Designing a small binder for a Sphingomonas DUF306 protein

How can a small protein hold a surface that mixes polar backbone, charge and grease? This site, on a DUF306 domain-containing protein from Sphingomonas, offered a strand with backbone groups to pair, an acidic loop, and nonpolar side chains to either side. Any polar group buried there would give up water and need a new partner.

The target: MRALALWSLVLLAGCSSEPPPAPQPTTSPTPTPRPTPSPRALKPGELPTPELDGATPLAGDWRYQASASGSAVRYESNGGASFTVRCDPQARRIIFGHPGQGRTIRLYVADAAATFPTQTVDGAAEAAVTTGQTFLDALARADTIGLQVDDGAVAQLPGDKAIGTVVQGCRPGLR

The starting binder, 63 residues long: QGYIRPSPRFLRRLAEREGEKLRTFEAFYRYLQRYYGVGYSPREREELRAYFRYFLRLYRERR

A model of the two together, with the target as the first chain:
Amino acid sequence: MRALALWSLVLLAGCSSEPPPAPQPTTSPTPTPRPTPSPRALKPGELPTPELDGATPLAGDWRYQASASGSAVRYESNGGASFTVRCDPQARRIIFGHPGQGRTIRLYVADAAATFPTQTVDGAAEAAVTTGQTFLDALARADTIGLQVDDGAVAQLPGDKAIGTVVQGCRPGLR
Amino acid sequence: QGYIRPSPRFLRRLAEREGEKLRTFEAFYRYLQRYYGVGYSPREREELRAYFRYFLRLYRERR
């Protein structure tokens, strides 16, 4: 008579069953930082200019300095000056400055973006702009300024009235 | 000189005010040159075609 193949039952698993895992054993009371939206690739028909909305606020303060050699305003953060607007009265130019390396300084305001080529001057990146440049007026009136060196991150600075003071003081017509 | 280009906000307002007049890239391009008081290089001019296409889209969306 055949033959049920009663092989040994593997019921040993029942003796080793773990209870379902409890919920994650530790929660941190530390607030989770809000996720930053990832930069996205430009789709066909999208503008190649980044928006101010993606910029990270840079904590700091504007400091105005007047002198016989020309006026300046600097945005000073914890690491020193991050951005400078100065009058060069000899050249009759507005000089944008960044203390680090860079080939371009890009500035973003609500209605326009501008890209300025730089030269290295004493280890800083500087762009010279004619005082008649209409973008200077947009910059002087901006509530918020985006600053980008080359392809670096866009920093967000508050606007400041001293920018207009430097620009207007550099223009002819104040006789 | 700098390369000055309009933001999406400016283009939206421009489409509302001047969209009927600025129907060709040449008209749009000359408007920007006059408004900003600048010239553009050939490479910058080609990039501004993307700005014009976006401008036309904003104009069509408002009709």
């Amino acid at each position: 008579m055949r033959a049920l193949a009663l092989w040994s039952l593997v019921l040993l698993a029942g003796c080793s069953s773990e209870p379902p895992p409890a919920p994650q054993p530790t929660t941190s009371p530390t607030p989770t930082p809000r996720p930053t939206p990832s930069p996205r690739a430009l789709k066909p028909g999208e503008l190649p200019t980044p928006e101010l909305d993606g910029a990270t606020p840079l904590a700091g303060d504007w400091r105005y300095q007047a002198s016989a050699s020309g006026s300046a305003v600097r945005y000073e953060s914890n690491g020193g000056a991050s951005f400078t607007v100065r009058c060069d009265p000899q050249a009759r130019r507005i000089i944008f400055g960044h203390p680090g390396q860079g080939r371009t300084i890009r500035l973003y305001v609500a209605d326009a973006a501008a890209t300025f080529p730089t030269q290295t001057v004493d280890g800083a990146a500087e762009a010279a702009v004619t005082t008649g440049q209409t973008f200077l007026d947009a910059l002087a009136r901006a509530d918020t300024i985006g600053l980008q060196v080359d392809d670096g991150a866009v920093a967000q600075l508050p606007g400041d009235k001293a920018i207009g003071t430097v620009v207007q003081g550099c223009r002819p017509g104040l006789r | 000189q700098g390369y000055i280009r309009p933001s999406p906000r400016f283009l939206r307002r421009l489409a509302e005010r001047e969209g009927e007049k600025l129907r060709t890239f040449e008209a749009f391009y000359r408007y920007l040159q006059r408004y900003y008081g600048v010239g553009y290089s050939p490479r910058e001019r080609e990039e501004l075609r993307a700005y014009f296409r976006y401008f036309l889209r904003l104009y069509r969306e408002r009709r």

Every structure and outcome here was computed, and none was confirmed by experiment. Each trial made one substitution in the baseline, the best design up to that point.

Trial 1. We begin in the binder's strand, with Y to L at position 3. Y3 had paired backbone to backbone with the target's T115. As a result of the substitution, predicted affinity fell sharply. No reliable pose emerged. Leucine has the same backbone groups, so the ring may have helped hold the strand in shape.

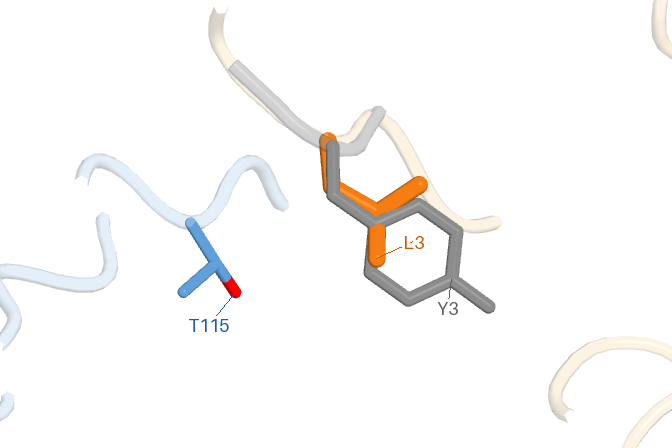
Y to L at position 3 near target T115, with the old side chain gray, the new one orange and target residues blue. Only one of the repeated predictions is pictured each time, with dashes for its possible hydrogen bonds; only those that persist from model to model count as bonds in the text.

Trial 2. Next door came I to D at position 4, where isoleucine had rested against the target's Q133 and F135. The variant was predicted to perform far worse than the baseline. It found no dependable placement, probably because a carboxylate is costly to bury beside phenylalanine and aspartate suits strands poorly.

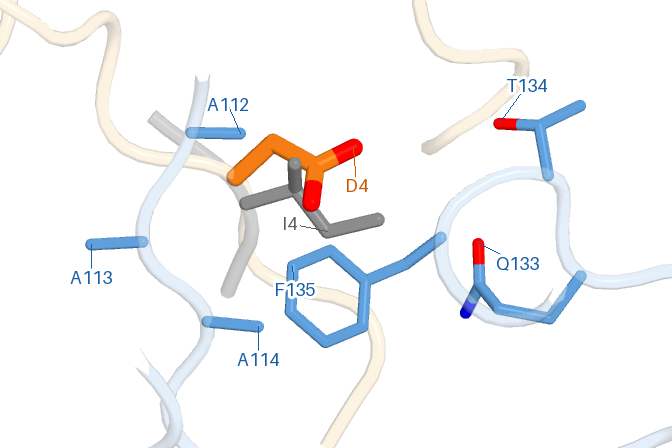
I to D at position 4, laid onto the earlier pose, with target A112 to A114 and Q133 to F135.

Trial 3. In the first helix, L to Y at position 11 replaced a side chain that lay against the target's L47. With this change, binding was likely to be much poorer. The complex could not be placed with confidence, and the larger, rigid ring may not have fitted.

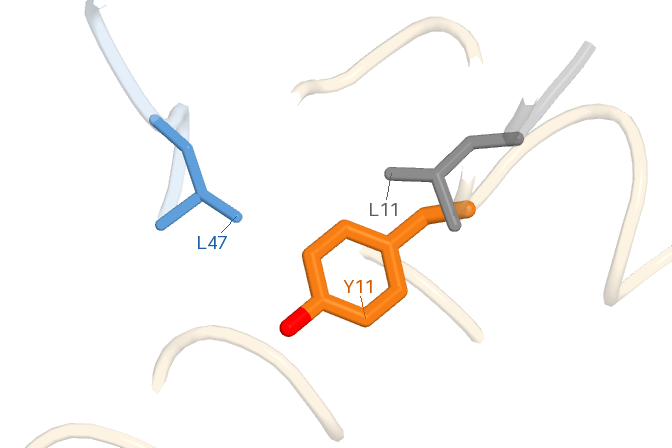
L to Y at position 11, with target L47.

Trial 4. Now take R to T at position 5. This strand arginine had hydrogen-bonded to the target's T49 and T115, leaned on A113 and paired with its backbone, and sat near the like charge of R106. Once substituted, the binder was expected to grip about as tightly as the baseline, which stayed in place. T5 kept only the backbone pairing, and binder I4, L11 and E47 lost packing against Q133, L47 and P48, respectively. Threonine's preference for strands and relief from repulsion perhaps offset those losses.

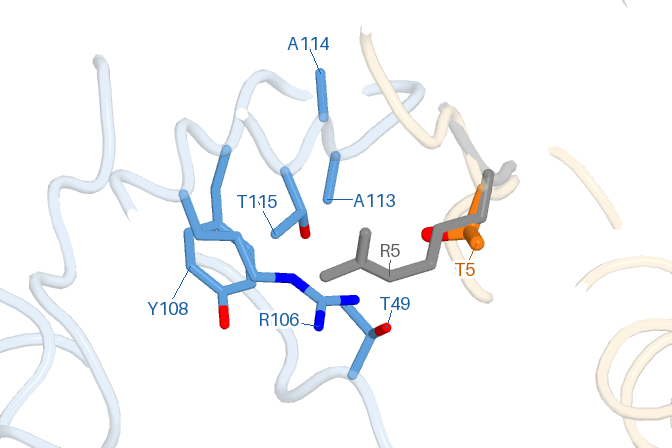
R to T at position 5, with target T49, R106, Y108 and A113 to T115.

Trial 5. P to E at position 8 changed a proline in the first helix that had nestled against the target's L47. Modelled affinity dropped steeply as a result. E8 made no lasting contact, the pose moved, and binder I4, R9 and L11 all lost interactions. A flexible, charged chain was presumably a poor stand-in for a rigid, nonpolar ring.

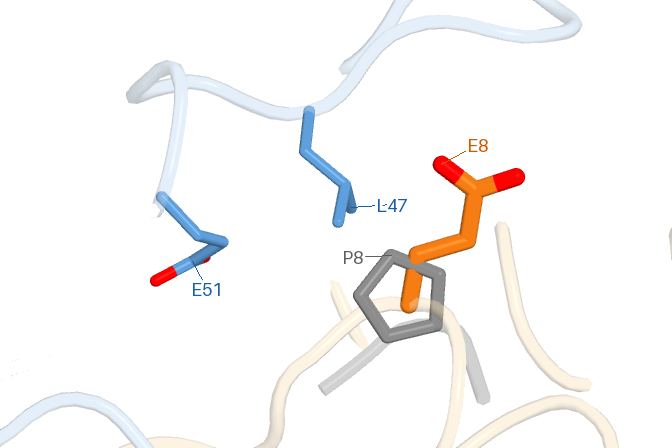
P to E at position 8, with target L47 and E51.

Trial 6. R to M at position 5 again replaced the arginine that bonded to T49 and T115. Against the target, this variant fared far worse than the baseline in the prediction. M5 kept just the backbone pairing with A113. Binder Y3 and Y36 gained contacts, but I4 and E47 lost packing and R9 lost its salt bridge to the target's D111. Since threonine had been tolerated, losing arginine's hydrogen bonds could not alone explain this.

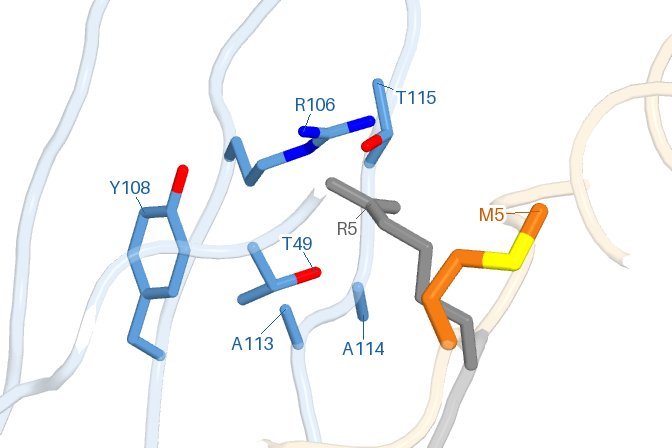
R to M at position 5, with target T49, R106, Y108 and A113 to T115.

Trial 7. In the second helix came Y to L at position 36. The tyrosine had touched the target's A112 while its backbone bonded to T134. Binding was predicted to be far poorer. No trustworthy pose remained, suggesting that the ring filled space or braced the fold in a way leucine could not.

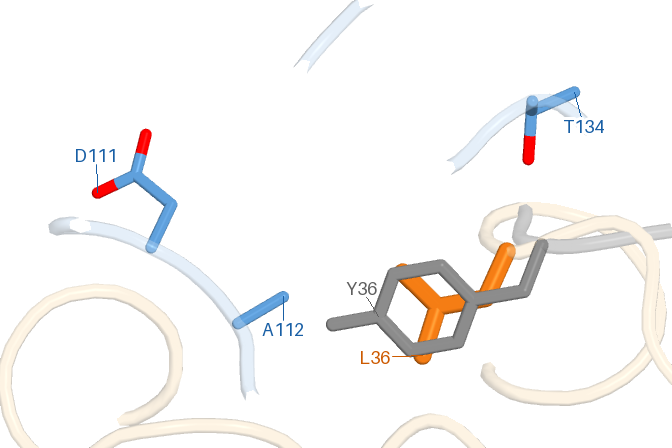
Y to L at position 36, laid onto the earlier pose, with target D111, A112 and T134.

Trial 8. With R to Q at position 5, we return to the arginine spanning T49 and T115. The binder was expected to hold on more loosely than the baseline. Q5 kept the A113 pairing and bonded to the target's R106 and T115, yet binder L11, E47 and Y51 lost contacts along L47 to T49. Local bonds did not explain the order at this position, though the strand may have preferred branched threonine to either long, neutral chain.

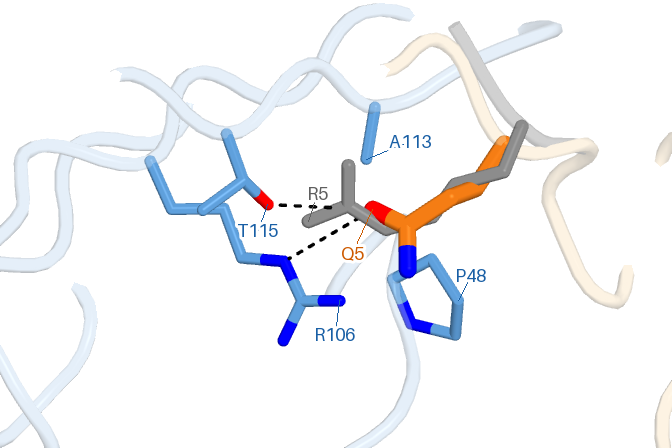
R to Q at position 5, the old binder laid onto the new pose, with target P48, R106, A113 and T115.

Trial 9. In the third helix, A to D at position 50 altered a residue that only grazed the target's L47. Computed affinity decreased. D50 found no stable partner, although binder Y54 gained contact with G45. Aspartate forms helices less readily than alanine, which may have been the cost.

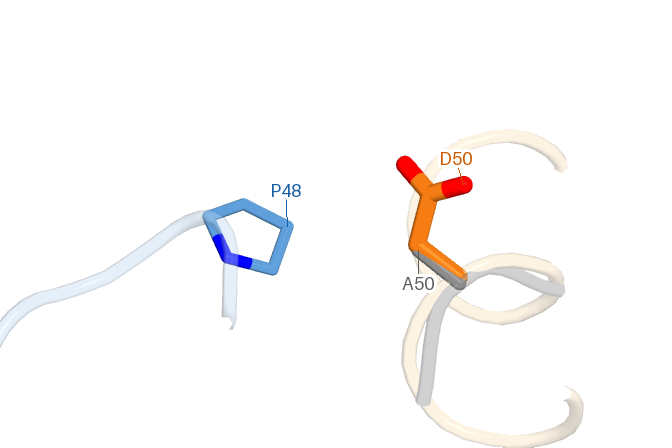
A to D at position 50, with target P48.

Trial 10. Y to M at position 3 revisited the residue whose backbone paired with T115. The variant's predicted performance was far below the baseline's. As with leucine, no convincing pose appeared. Nonpolar character alone seemed insufficient, though the contacts did not reveal what tyrosine supplied.

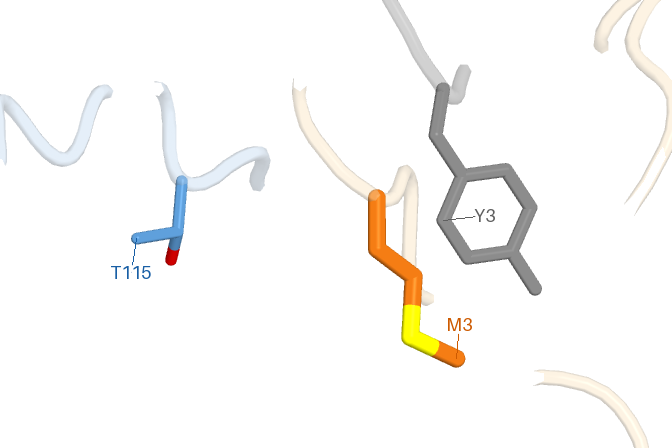
Y to M at position 3, with target T115.

Trial 11. At the binder's tip came Q to R at position 1, where glutamine had brushed the target's P117 and Q133. With arginine there, binding was likely to be much weaker. R1 only skimmed T115, P117 and A128, and binder R9 lost its salt bridge to D111. The faint local contacts hardly explained so large an effect.

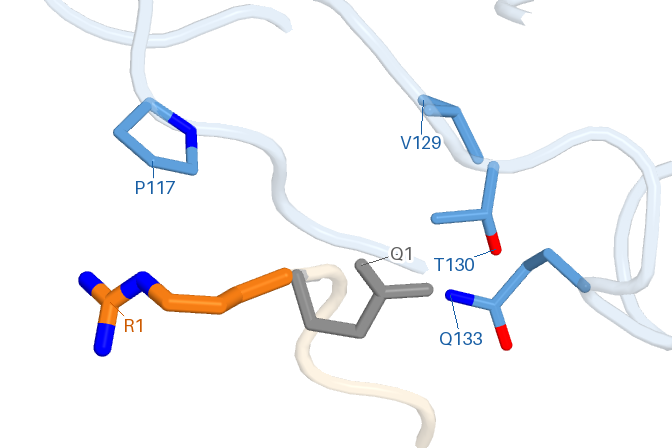
Q to R at position 1, with target P117, V129, T130 and Q133.

Trial 12. R to K at position 9 kept the charge of a helix residue that had lain against the target's A110 and formed a salt bridge with D111. The modelled grip was looser than the baseline's. K9 scarcely reached A110 and made no bridge. Binder S7 and R13 also lost bonds to D111, though Y36 gained one. Arginine's longer reach and forked end probably helped organize this cluster.

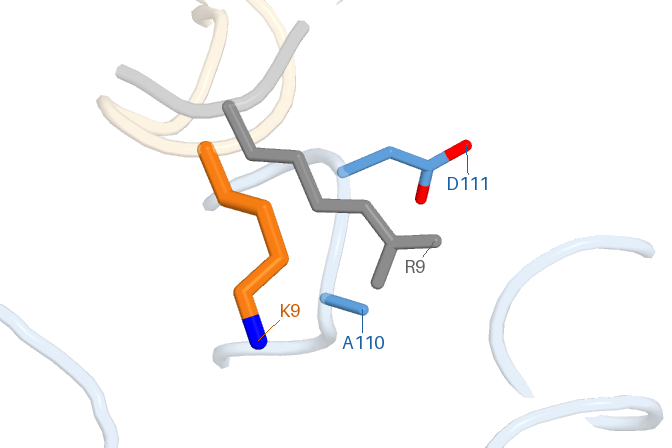
R to K at position 9, with target A110 and D111.

Trial 13. In the loop after the strand came S to T at position 7. Serine had bonded to the backbone of the target's A110 and D111 and touched D111. Predicted affinity increased, and this variant became the baseline. T7 kept the bond to A110 and fitted against A110, D111 and A112. The pose shifted: binder Y36 gained a bond to D111's backbone, while R5, L11 and E47 lost contacts along L47 to T49. The added methyl plausibly filled space while preserving the hydroxyl.

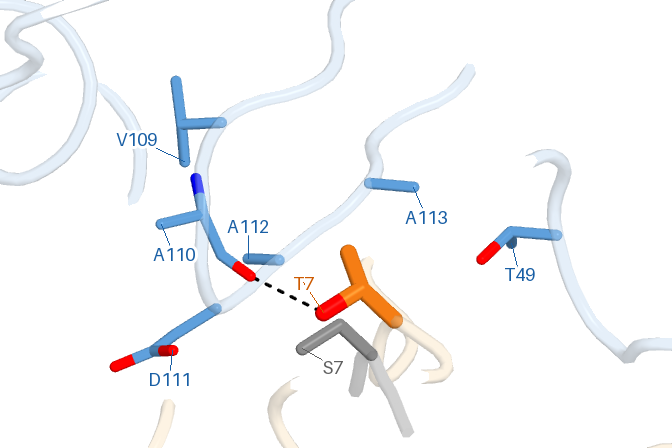
S to T at position 7, with target T49 and V109 to A113.

Trial 14. T to I at position 7 then replaced that threonine, bonded to A110 and tucked against A110 to A112. This variant was predicted to do far worse than the new baseline. The pose moved, I7 settled against the target's Y108, A112 and A113, and binder R9 lost its packing on A110. Isoleucine is larger and lacks a hydroxyl, so the loop apparently favored a small hydrogen-bonding side chain.

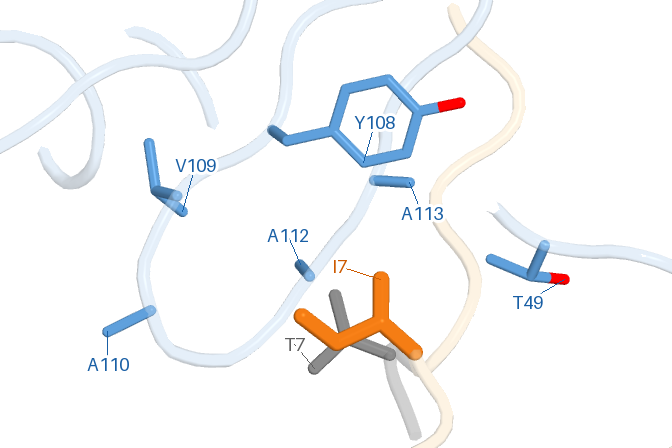
T to I at position 7, the old binder laid onto the new pose, with target T49, Y108 to A110, A112 and A113.

Trial 15. A to G at position 50 removed a methyl that now lightly touched the target's L42. Binding was expected to be poorer. G50 held no contact and the pose shifted, with binder R5 leaving T115 and R106 for a salt bridge to the target's E51. Glycine, like aspartate, may have loosened the helix.

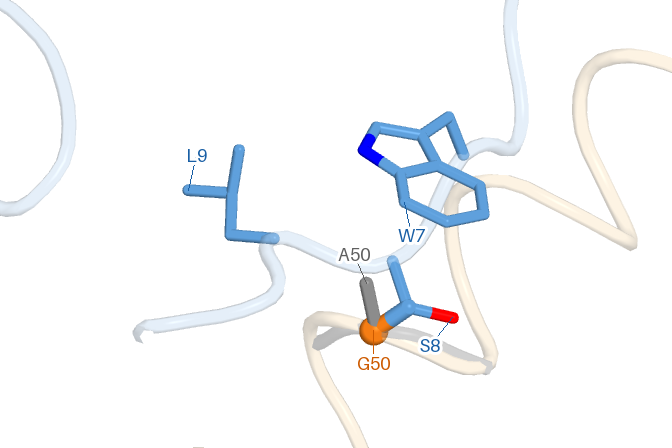
A to G at position 50, the old binder laid onto the new pose, with target W7, S8 and L9.

Trial 16. In the second helix came Y to L at position 35, whose ring had made only glancing contact with the target's D111. The binder was predicted to grip more tightly, and the substitution joined T7 in the baseline. L35's backbone bonded to T134, and binder T7, E47 and Y51 regained contacts with D111, P48 and T49, respectively, although Y36 let go of D111 and A112. A smaller, helix-friendly side chain perhaps let the binder seat better.

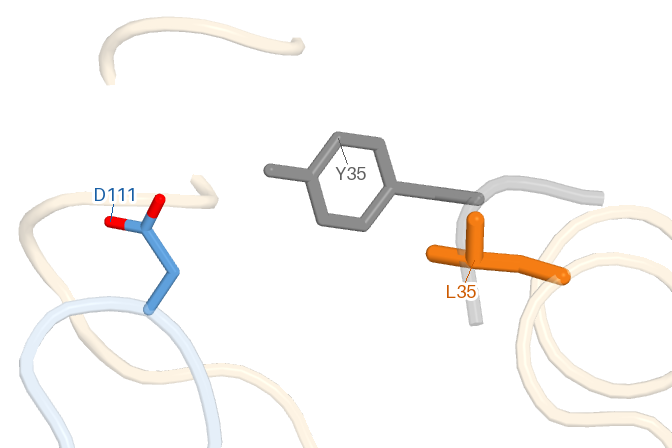
Y to L at position 35, with target D111.

Trial 17. Y to H at position 51 changed a third-helix ring that lay across the target's L47 and P48 and bonded to T49. Computed affinity held about level, and the baseline stood. H51 kept P48 and T49 but lost L47. Binder P8 and Y54 gained packing on T49 and P48, respectively, while E47 lost P48. A smaller polar ring seemed able to do much the same job.

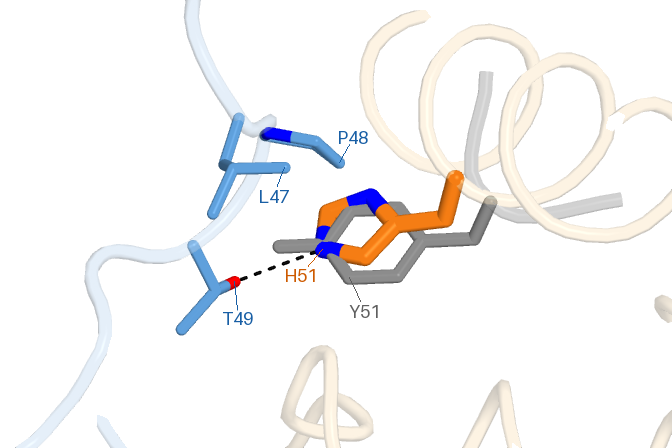
Y to H at position 51, with target L47, P48 and T49.

The best design overall carried S to T at position 7 and Y to L at position 35. It was predicted to bind far better than the start, with a confidently modelled interface.

Its sequence: QGYIRPTPRFLRRLAEREGEKLRTFEAFYRYLQRLYGVGYSPREREELRAYFRYFLRLYRERR

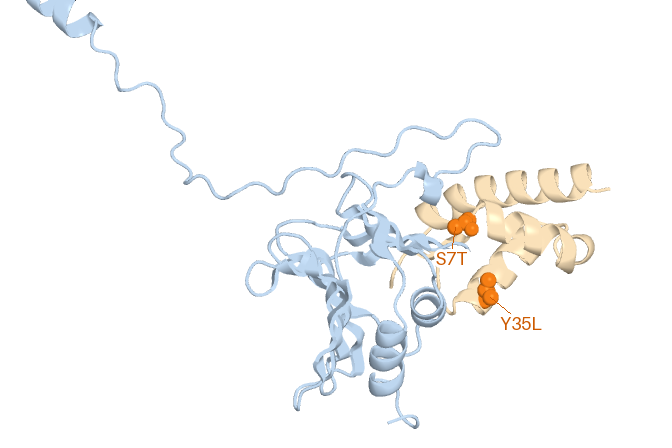
The final complex, with the target pale blue, the binder pale orange and the side chains that differ from the start as orange spheres.

So what did this target want? The predictions favored a binder strand paired with the target's A113 and T115, with tyrosine at position 3, nonpolar I4 against Q133 and F135, and arginine or threonine at position 5. Around the target's A110 and D111, they favored threonine at position 7, with F10 packed alongside and R9 and R13 forming salt bridges. Near T134, they preferred leucine at 35 but tyrosine at 36. The target's L47 and P48 were covered by binder P8, E47, Y54 and a ring at 51 that could bond to T49.

The predictions argued against acids at binder positions 4 and 8, leucine or methionine at 3, methionine or glutamine at 5, isoleucine at 7 and lysine at 9. Even residues with little or no contact in the final design were best left as Q1, L11 and A50, among the options tried.